The target is a toxin from Pseudomonadota.

Target sequence: MPASKRLRISGPARTDLAAIGKYTEREWGADQKRKYLDCIRQCLKSLAQNPALGMHRDDIDQGLKSHPVERHMIFYRESVNEIVIVRILHQSMDVEVNGARS

Starting minibinder: MSEAERAALTLLERAILERMQKGMDFVEQLIRRLKESGGGDGELAEALEERLRRMERIYFRFLKFMIKRAQRQYEEDPDMEWLDELIEDDQ

This is the structural model for those sequences.
Amino acid sequence: MPASKRLRISGPARTDLAAIGKYTEREWGADQKRKYLDCIRQCLKSLAQNPALGMHRDDIDQGLKSHPVERHMIFYRESVNEIVIVRILHQSMDVEVNGARS
Amino acid sequence: MSEAERAALTLLERAILERMQKGMDFVEQLIRRLKESGGGDGELAEALEERLRRMERIYFRFLKFMIKRAQRQYEEDPDMEWLDELIEDDQ
């Protein structure tokens, strides 16, 4: 019943995705790149349909959310009409994961 | 700033985060090995733990900067057509 929100991807997030694809292809080949990026694509579509799936990340910036996909973390914002993908970073780069025991 | 320059900055940010994370991992490894040898509550262990805390604070500030900078750079592409092409590009 609730319509999917409009999905927007920031310039930096597009660069992140290209870098992830290039790295994955170099390390494991084109088939693995395709599968991995497709997993991310499906996750982005799922977030557009249900933005509440993410964890609140006000520790980084007010209103920011994150959601894991494979070995990466999607950082995004939800507004009334849209979801904006801000960055996609490897999980080892996420302070919440690294600093949860500090 | 051109689109190419913005992409280069994004790639640089990724590289900086990676190097900072590797540095913190190295210090964590040193602390772990020191604790295994029984030196975990000595002067060296305290110094390493303090360094790790400082590195984590700097890392967190940089991550916040990266997120805030990215939030100001939206693309006008209304769907994921470019991502579909990236996925299908068998280089």
């Amino acid at each position: 019943m609730p319509a999917s929100k409009r999905l927007r991807i920031s310039g930096p997030a597009r660069t992140d995705l290209a870098a992830i694809g290039k790295y994955t292809e170099r390390e494991w080949g084109a088939d693995q790149k395709r599968k991995y990026l497709d997993c991310i694509r499906q996750c982005l579509k799922s977030l557009a349909q249900n933005p509440a799936l993410g964890m609140h990340r006000d520790d980084i910036d007010q209103g920011l959310k994150s959601h894991p996909v494979e070995r990466h973390m999607i950082f995004y914002r939800e507004s009334v009409n849209e979801i904006v993908i801000v960055r996609i970073l490897h999980q080892s780069m996420d302070v919440e994961v690294n600093g949860a025991r500090s | 700033m051109s689109e190419a320059e913005r992409a280069a900055l994004t790639l640089l940010e990724r590289a900086i985060l990676e190097r900072m994370q590797k540095g913190m991992d190295f210090v964590e490894q040193l602390i772990r090995r020191l604790k295994e040898s029984g030196g975990g509550d000595g002067e060296l262990a305290e110094a390493l733990e303090e360094r790790l805390r400082r590195m984590e604070r700097i890392y967190f500030r940089f991550l916040k900067f990266m997120i805030k900078r990215a939030q100001r750079q939206y693309e006008e592409d209304p769907d994921m057509e470019w991502l579909d092409e990236l996925i299908e590009d068998d280089q």

All structures and binding outcomes here are computed predictions, with no experimental measurement behind them.

Round 1 changes binder glutamate 13 to isoleucine, glutamate 56 to serine, lysine 64 to arginine and glutamine 71 to leucine. Initially, Glu13 forms a salt bridge with target Arg87, Glu56 grazes target Ser102, Lys64 rests on target Ile60, and Gln71 hydrogen bonds to target Asp61 and Arg77. Versus the running best, here the starting design, the variant is predicted to bind far worse. It has no reliable placement on the target. Removing the polar partners of two target arginines is a plausible cause.

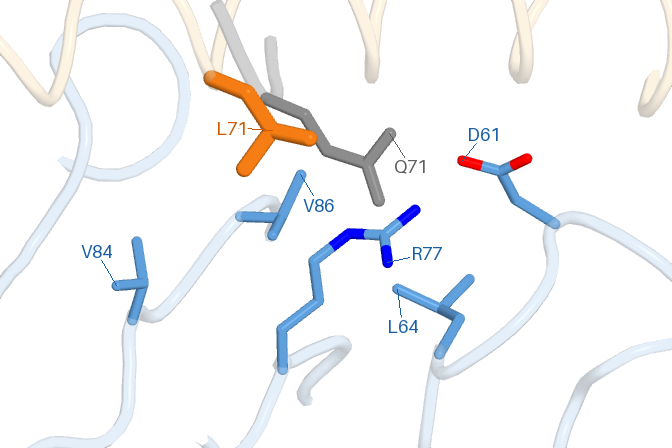
Glutamine 71 to leucine, with the old side chain gray, the new one orange, and target residues including Asp61, Arg77 and Val86 blue. The close-ups each come from a single predicted structure, whose polar contacts are dashed; the text counts only contacts that most of the models share.

Round 2 changes binder tyrosine 74 to phenylalanine, glutamate 75 to valine, aspartate 84 to tyrosine and leucine 86 to valine. On the target, the original residues respectively touch Val84, skim Arg8 to Gly11, pair with Arg41, and lie against Leu17, Ala18 and Leu37. The predicted outcome for binding is essentially no change. Phe74 keeps its contact, Val75 makes a backbone hydrogen bond with target Ile9, and Tyr84 hydrogen bonds to target Arg41, while Val86 loses the leucine's packing. Gains and losses may cancel.

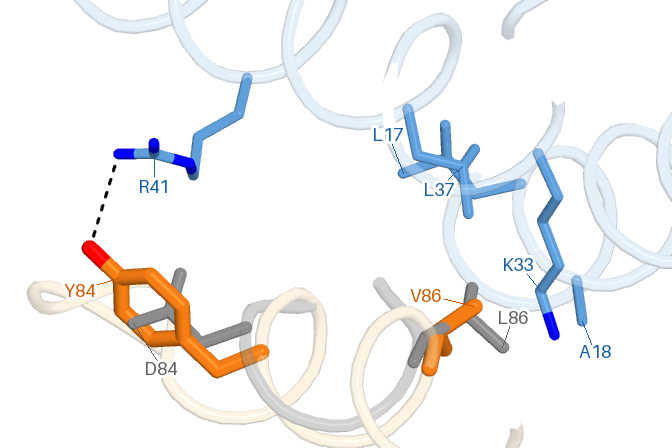
Leucine 86 to valine and aspartate 84 to tyrosine, with target Leu17, Leu37 and Arg41.

Round 3 substitutes binder alanine 7 to histidine, methionine 66 to tyrosine and alanine 70 to phenylalanine. Ala7 brushes target Thr15, Met66 covers target Leu89, and Ala70 sits against target Pro12, Val86 and Arg87. The predicted result is a large loss of affinity. No dependable complex emerges, but the close surroundings of Ala70 suggest too little room for a ring.

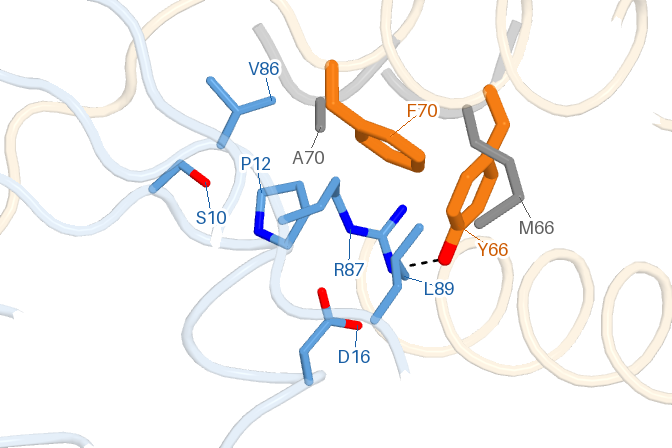
Alanine 70 to phenylalanine and methionine 66 to tyrosine, with target Pro12, Val86, Arg87 and Leu89.

Round 4 changes binder methionine 66 to arginine, glutamine 71 to asparagine and isoleucine 87 to aspartate. Met66 meets target Leu89, Gln71 links target Asp61 and Arg77, and Ile87, in the third helix, touches target Arg34, Leu37 and Arg41. The computed call is far worse. The binder cannot be placed with confidence. Added positive charge near target Arg87, a shorter reach at position 71 and lost hydrophobic packing could each contribute.

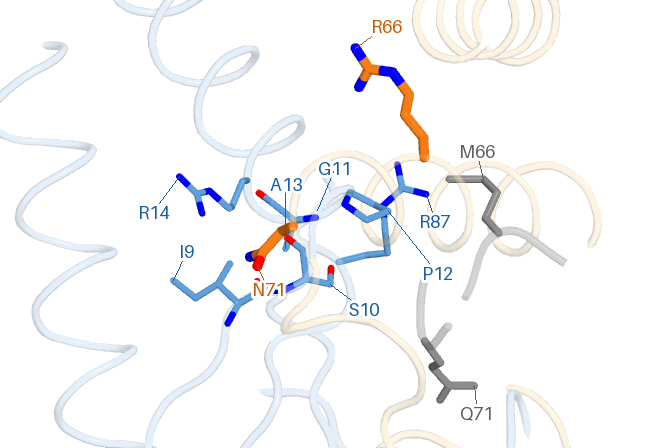
Glutamine 71 to asparagine and methionine 66 to arginine, overlaid on the earlier pose, with target Ile9 to Arg14 and Arg87.

Round 5 changes binder glutamate 18 to methionine, glutamine 71 to glutamate, tyrosine 74 to proline and glutamate 76 to valine. Glu18 and Glu76 only graze target Met93 and Arg8, respectively, while Gln71 bonds to target Asp61 and Arg77 and Tyr74 touches target Val84. Following these substitutions, the binder is expected to bind more tightly, and all four carry forward. Met18 packs against target Met93, Pro74 meets target Arg8, and Val76 remains peripheral. Glu71 forms a salt bridge with target Arg77 despite the like charge of target Asp61 nearby. The charge pair and the methionine contact may both help, though neither is isolated.

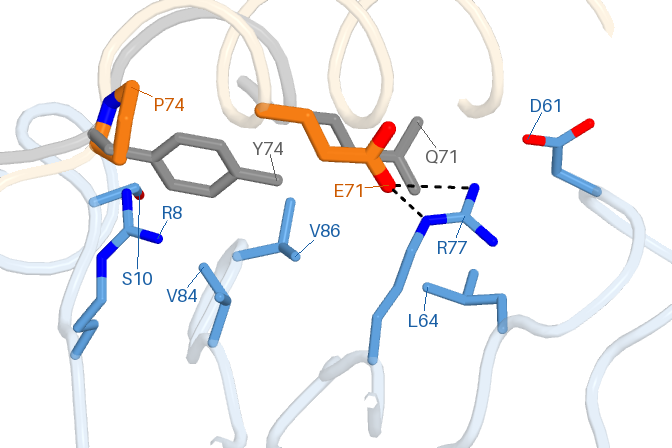
Glutamine 71 to glutamate and tyrosine 74 to proline, with target Arg8, Asp61, Arg77 and Val84.

Round 6 changes binder methionine 24 to tryptophan, glutamate 56 to serine, glutamate 71 back to glutamine and leucine 86 to histidine. Met24 scarcely reaches the target, Glu56 and Glu71 pair with target Arg101 and Arg77, and Leu86 covers target Leu17, Ala18 and Leu37. Versus the running best, the variant is predicted to bind worse. Trp24 and Ser56 engage target Ser92 and Asn98, Gln71 trades the salt bridge for hydrogen bonds, and His86 makes little contact. The pose shifts, and binder Thr10 and Leu11 leave target Thr15, so the new contacts may come at the expense of established ones.

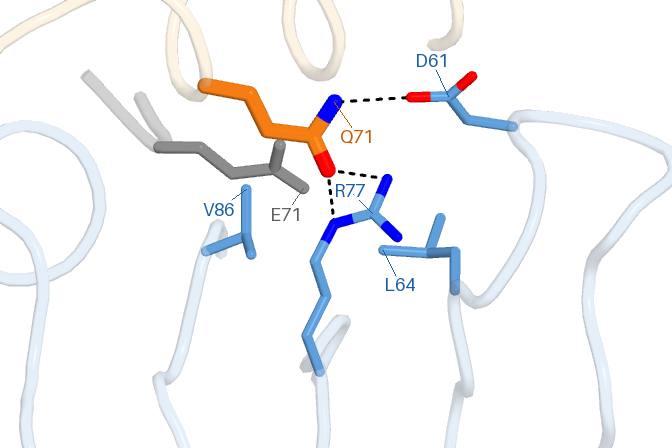
Glutamate 71 to glutamine, with target Asp61, Leu64, Arg77 and Val86.

Round 7 changes binder lysine 68 to arginine, proline 74 to methionine and leucine 86 to phenylalanine. Their respective target partners are Asp61, Arg8 and the patch around Leu17. The modelled outcome is no appreciable change in binding. Arg68 preserves the salt bridge to target Asp61, Met74 extends to target Ser10 and Val84, and Phe86 touches target Leu17 and Leu37. Each replacement appears to do much the same job as its predecessor.

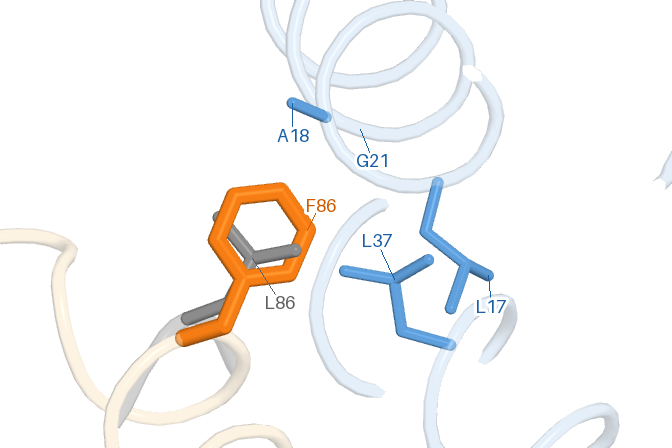
Leucine 86 to phenylalanine, with target Leu17, Ala18, Gly21 and Leu37.

Round 8 changes binder methionine 18 to glutamine, phenylalanine 60 to methionine, leucine 86 to isoleucine and aspartate 89 to glutamate. On the target, these respectively contact Met93, Ile60 with Val95, the Leu17 patch, and Lys33. Predicted affinity stays about the same. Gln18 and Ile86 pack less, whereas Met60 adds target Asp59, which may compensate. Glu89 retains the hydrogen bond to target Lys33, understandably, since it uses the binder's backbone.

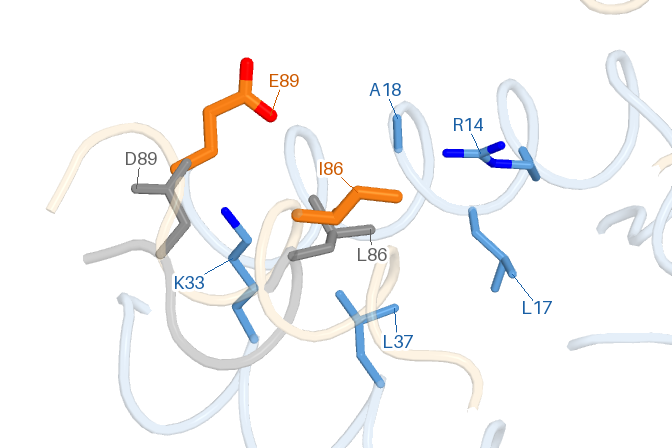
Leucine 86 to isoleucine and aspartate 89 to glutamate, with target Leu17, Ala18, Lys33 and Leu37.

Round 9 changes binder glutamate 56 to tryptophan, methionine 66 to alanine and proline 78 to valine. In the second helix, Glu56 pairs with target Arg101 and Met66 touches target Leu89, while loop residue Pro78 skims target Leu7. The computed call is better, and this becomes the running best. Trp56 lies against target Asp94 and Asn98, Ala66 makes little contact, and Val78 packs against target Ile9 and forms a backbone hydrogen bond with it. Valine has the amide hydrogen that proline lacks, which may favor pairing with this target strand. Contacts with target Met93 are lost elsewhere, and no single substitution can be credited.

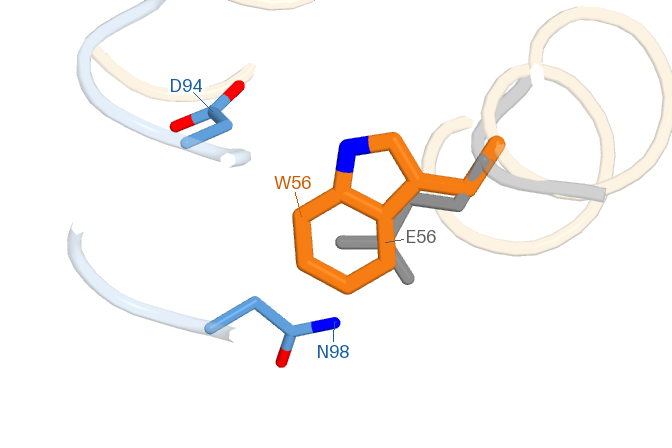
Glutamate 56 to tryptophan, with the earlier binder superimposed and target Asp94 and Asn98 shown.

Round 10 changes binder glutamate 13 to glutamine, alanine 70 to tyrosine, and aspartates 79 and 89 to glutamate. Glu13 pairs with target Arg87, Ala70 fits against target Pro12 and Arg87, Asp79 grazes target Leu7 and Ile9, and the Asp89 backbone bonds to target Lys33. Following these substitutions, the binder is expected to bind far less tightly. Gln13 keeps only a hydrogen bond to target Arg87, and Tyr70 leaves that residue, touching target Ser10, Pro12 and Val86. The new glutamates alter little, so lost charge and added bulk around the arginine are the likelier causes.

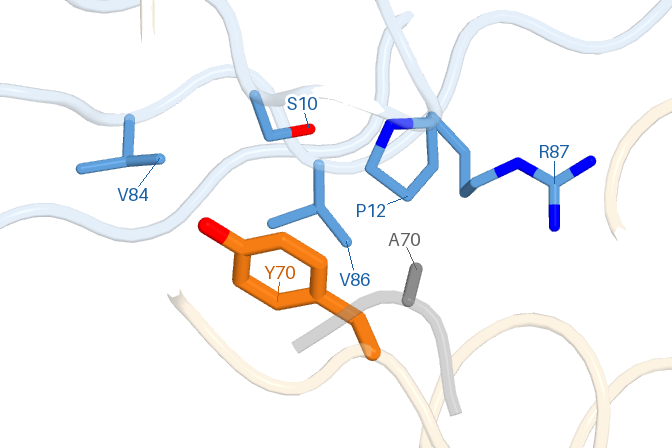
Alanine 70 to tyrosine, with target Ser10, Pro12, Val86 and Arg87.

Round 11 changes binder glutamate 13 and leucine 17 to phenylalanine, alanine 66 to leucine and alanine 70 to glycine. Leu17 rests on target Leu89, and the other three border target Arg87. According to the structural model, the substitutions greatly decrease binding. The binder shifts, and none of the four new residues holds a stable contact. Losing the salt bridge, adding bulk and placing flexible glycine in a helix may together undo the fit.

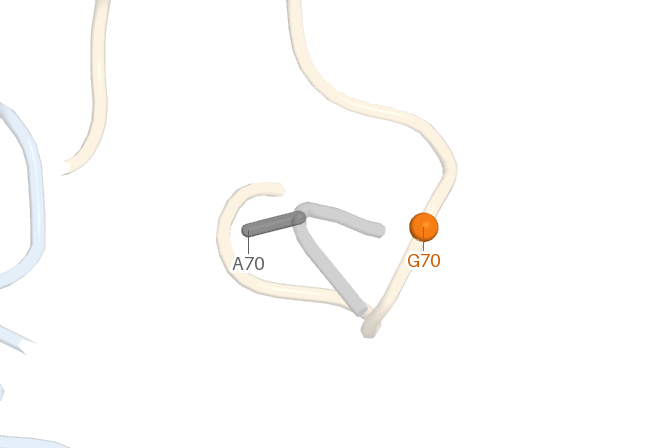
Alanine 70 to glycine, with no target residue drawn.

Round 12 changes binder glutamate 71 to aspartate, glutamate 75 to tyrosine, methionine 80 to glutamate and leucine 83 to phenylalanine. Glu71 pairs with target Arg77, Glu75 has no lasting partner, Met80 touches target Leu7, Arg41 and Lys45, and Leu83 meets target Leu17 and Arg41. Versus the running best, the variant is predicted to bind about equally well. Asp71 keeps the salt bridge, suggesting that charge matters more than length there. Tyr75 lies along target Arg8 to Ser10, Glu80 pairs with target Arg41 and Lys45, and Phe83 reaches target Leu44, additions perhaps offset by losses elsewhere.

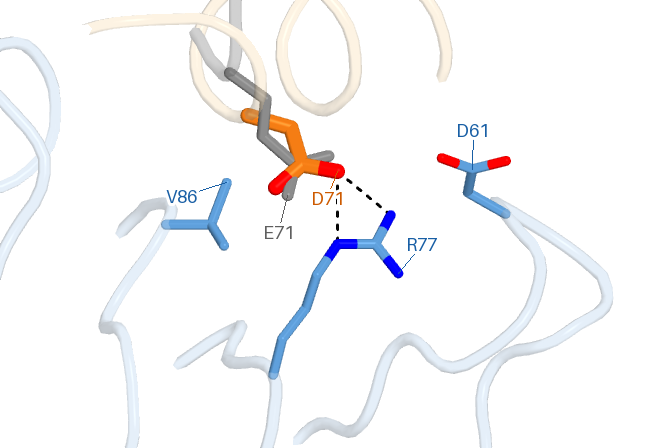
Glutamate 71 to aspartate, with target Asp61, Arg77 and Val86.

Round 13 changes binder tyrosine 59 to lysine, glutamate 75 to serine and leucine 83 to tryptophan. Tyr59 touches target Val95, Glu75 is unengaged, and Leu83 meets target Leu17 and Arg41. The predicted outcome for binding is an improvement, and all three are kept. Lys59 hydrogen bonds to the target backbone at Ser92 and Asp94 while lying against target Met93 and Val95. Ser75 bonds to target Arg8, and Trp83 spans target Leu17, Leu37, Arg41 and Leu44. Fuller coverage of this leucine-rich surface and the added hydrogen bonds could both contribute.

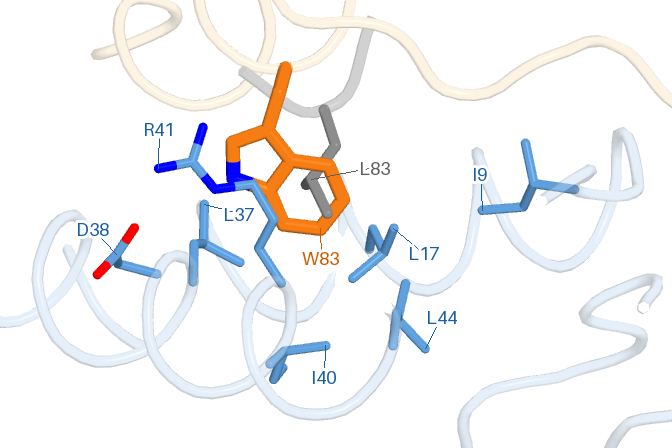
Leucine 83 to tryptophan, with target Leu17, Leu37, Arg41 and Leu44.

Round 14 changes binder lysine 59 to asparagine, glutamate 71 to valine and tryptophan 83 to glutamate. On the target, these respectively engage the backbone at Ser92 and Asp94, Arg77, and the leucine-rich surface. The prediction is a large loss of affinity. Asn59 only brushes target Val95, Val71 touches target Arg77 without a salt bridge, and Glu83 disengages. Weakening three separate attachment points probably explains the size of the decline.

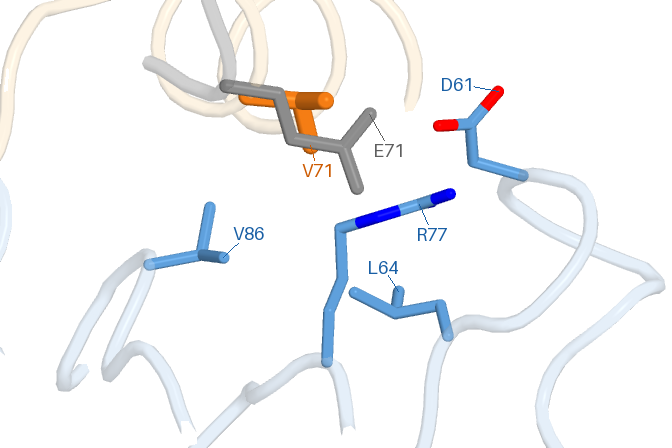
Glutamate 71 to valine, with target Asp61, Leu64, Arg77 and Val86.

Round 15 changes binder leucine 11 to isoleucine, aspartate 77 to glutamate, leucine 86 to glutamine and aspartate 89 to methionine. Their respective target partners are Thr15, Arg6 with Arg8, Leu17 with Ala18, and Lys33. The computed call is no real difference. Ile11 keeps its contact, Glu77 pairs with target Arg6 alone, and Gln86 and Met89 lose their hold, suggesting that the binder's tail contributes little.

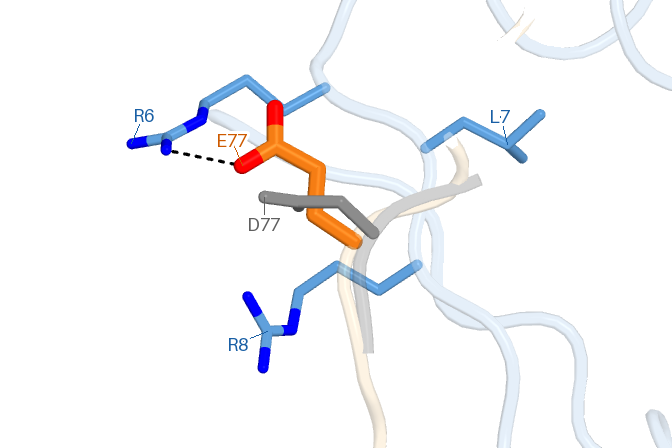
Aspartate 77 to glutamate, with target Arg6, Leu7 and Arg8.

Round 16 changes binder phenylalanine 60 to leucine, alanine 66 to glutamate and aspartate 90 to alanine. Phe60 touches target Asp59 and Val95, Ala66 skims target Arg87, and Asp90 lies near the like charge of target Glu25. Following these substitutions, the binder is expected to bind about as tightly as the running best. Leu60 meets target Ile60 and Val95, Glu66 pairs with target Arg87, and Ala90 touches target Lys33. The new salt bridge may add little because binder Glu13 already serves that arginine.

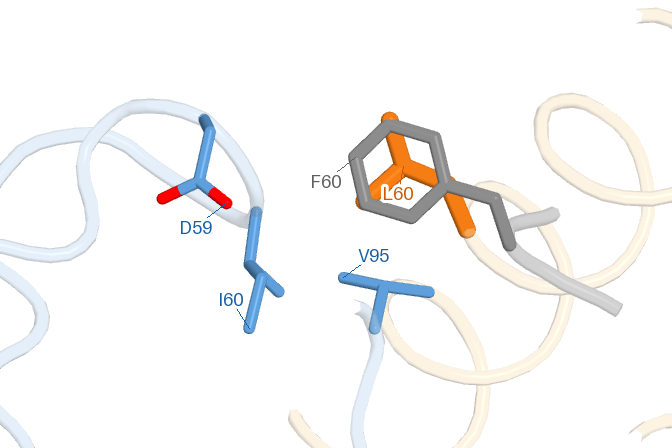
Phenylalanine 60 to leucine, with target Asp59, Ile60 and Val95.

Round 17 changes binder valine 76 to isoleucine, leucine 86 to glutamate and aspartate 90 to glutamate. Val76 shares a backbone hydrogen bond with target Ile9, Leu86 rests on target Leu17 and Ala18, and Asp90 neighbors target Glu25. According to the structural model, binding is largely unaffected. Ile76 keeps the backbone bond and adds packing, Glu86 pairs with target Arg14, and Glu90 has no steady partner. Lost tail contacts with target Lys33 and Arg34 may balance the gains.

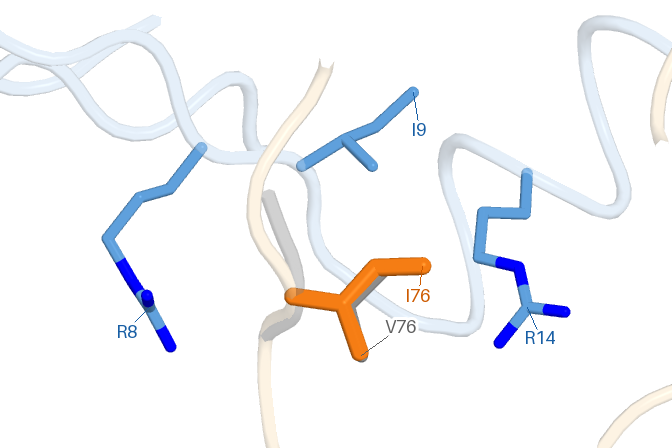
Valine 76 to isoleucine, with target Arg8, Ile9 and Arg14.

The best design overall comes from round 13 and combines the substitutions of rounds 5, 9 and 13. It is predicted to bind far better than the start, with a confidently modelled interface.

Final sequence: MSEAERAALTLLERAILMRMQKGMDFVEQLIRRLKESGGGDGELAEALEERLRRMWRIKFRFLKFAIKRAERQPSVDVDMEWWDELIEDDQ

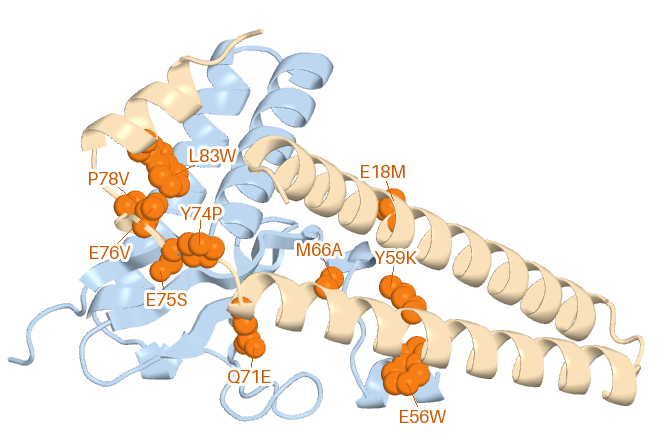
The final complex, with the target pale blue, the binder pale orange and the side chains that differ from the start as orange spheres.

The predictions favor a binder that meets the target's arginines with acidic side chains: Glu13 against target Arg87, and glutamate or aspartate at position 71 against target Arg77. They also favor a small Ala70 beside target Pro12, and backbone pairing from Val76 and Val78 to target Ile9 and Leu7. Large hydrophobic residues suit position 83, facing target Leu17, Leu37 and Leu44, and position 56, near target Val95, while Lys59 supplies hydrogen bonds to the adjacent target backbone. Binder Arg14, Ile67 and Trp82 make extensive contacts but remain untested.

Because every round combines substitutions, these preferences are inferences. The predictions argue against removing the charge at binder position 13, placing a ring or glycine at 70, making 71 hydrophobic or making 83 acidic. Binder positions 60, 89 and 90 appear permissive, as does 86, where only the variant containing histidine fares worse.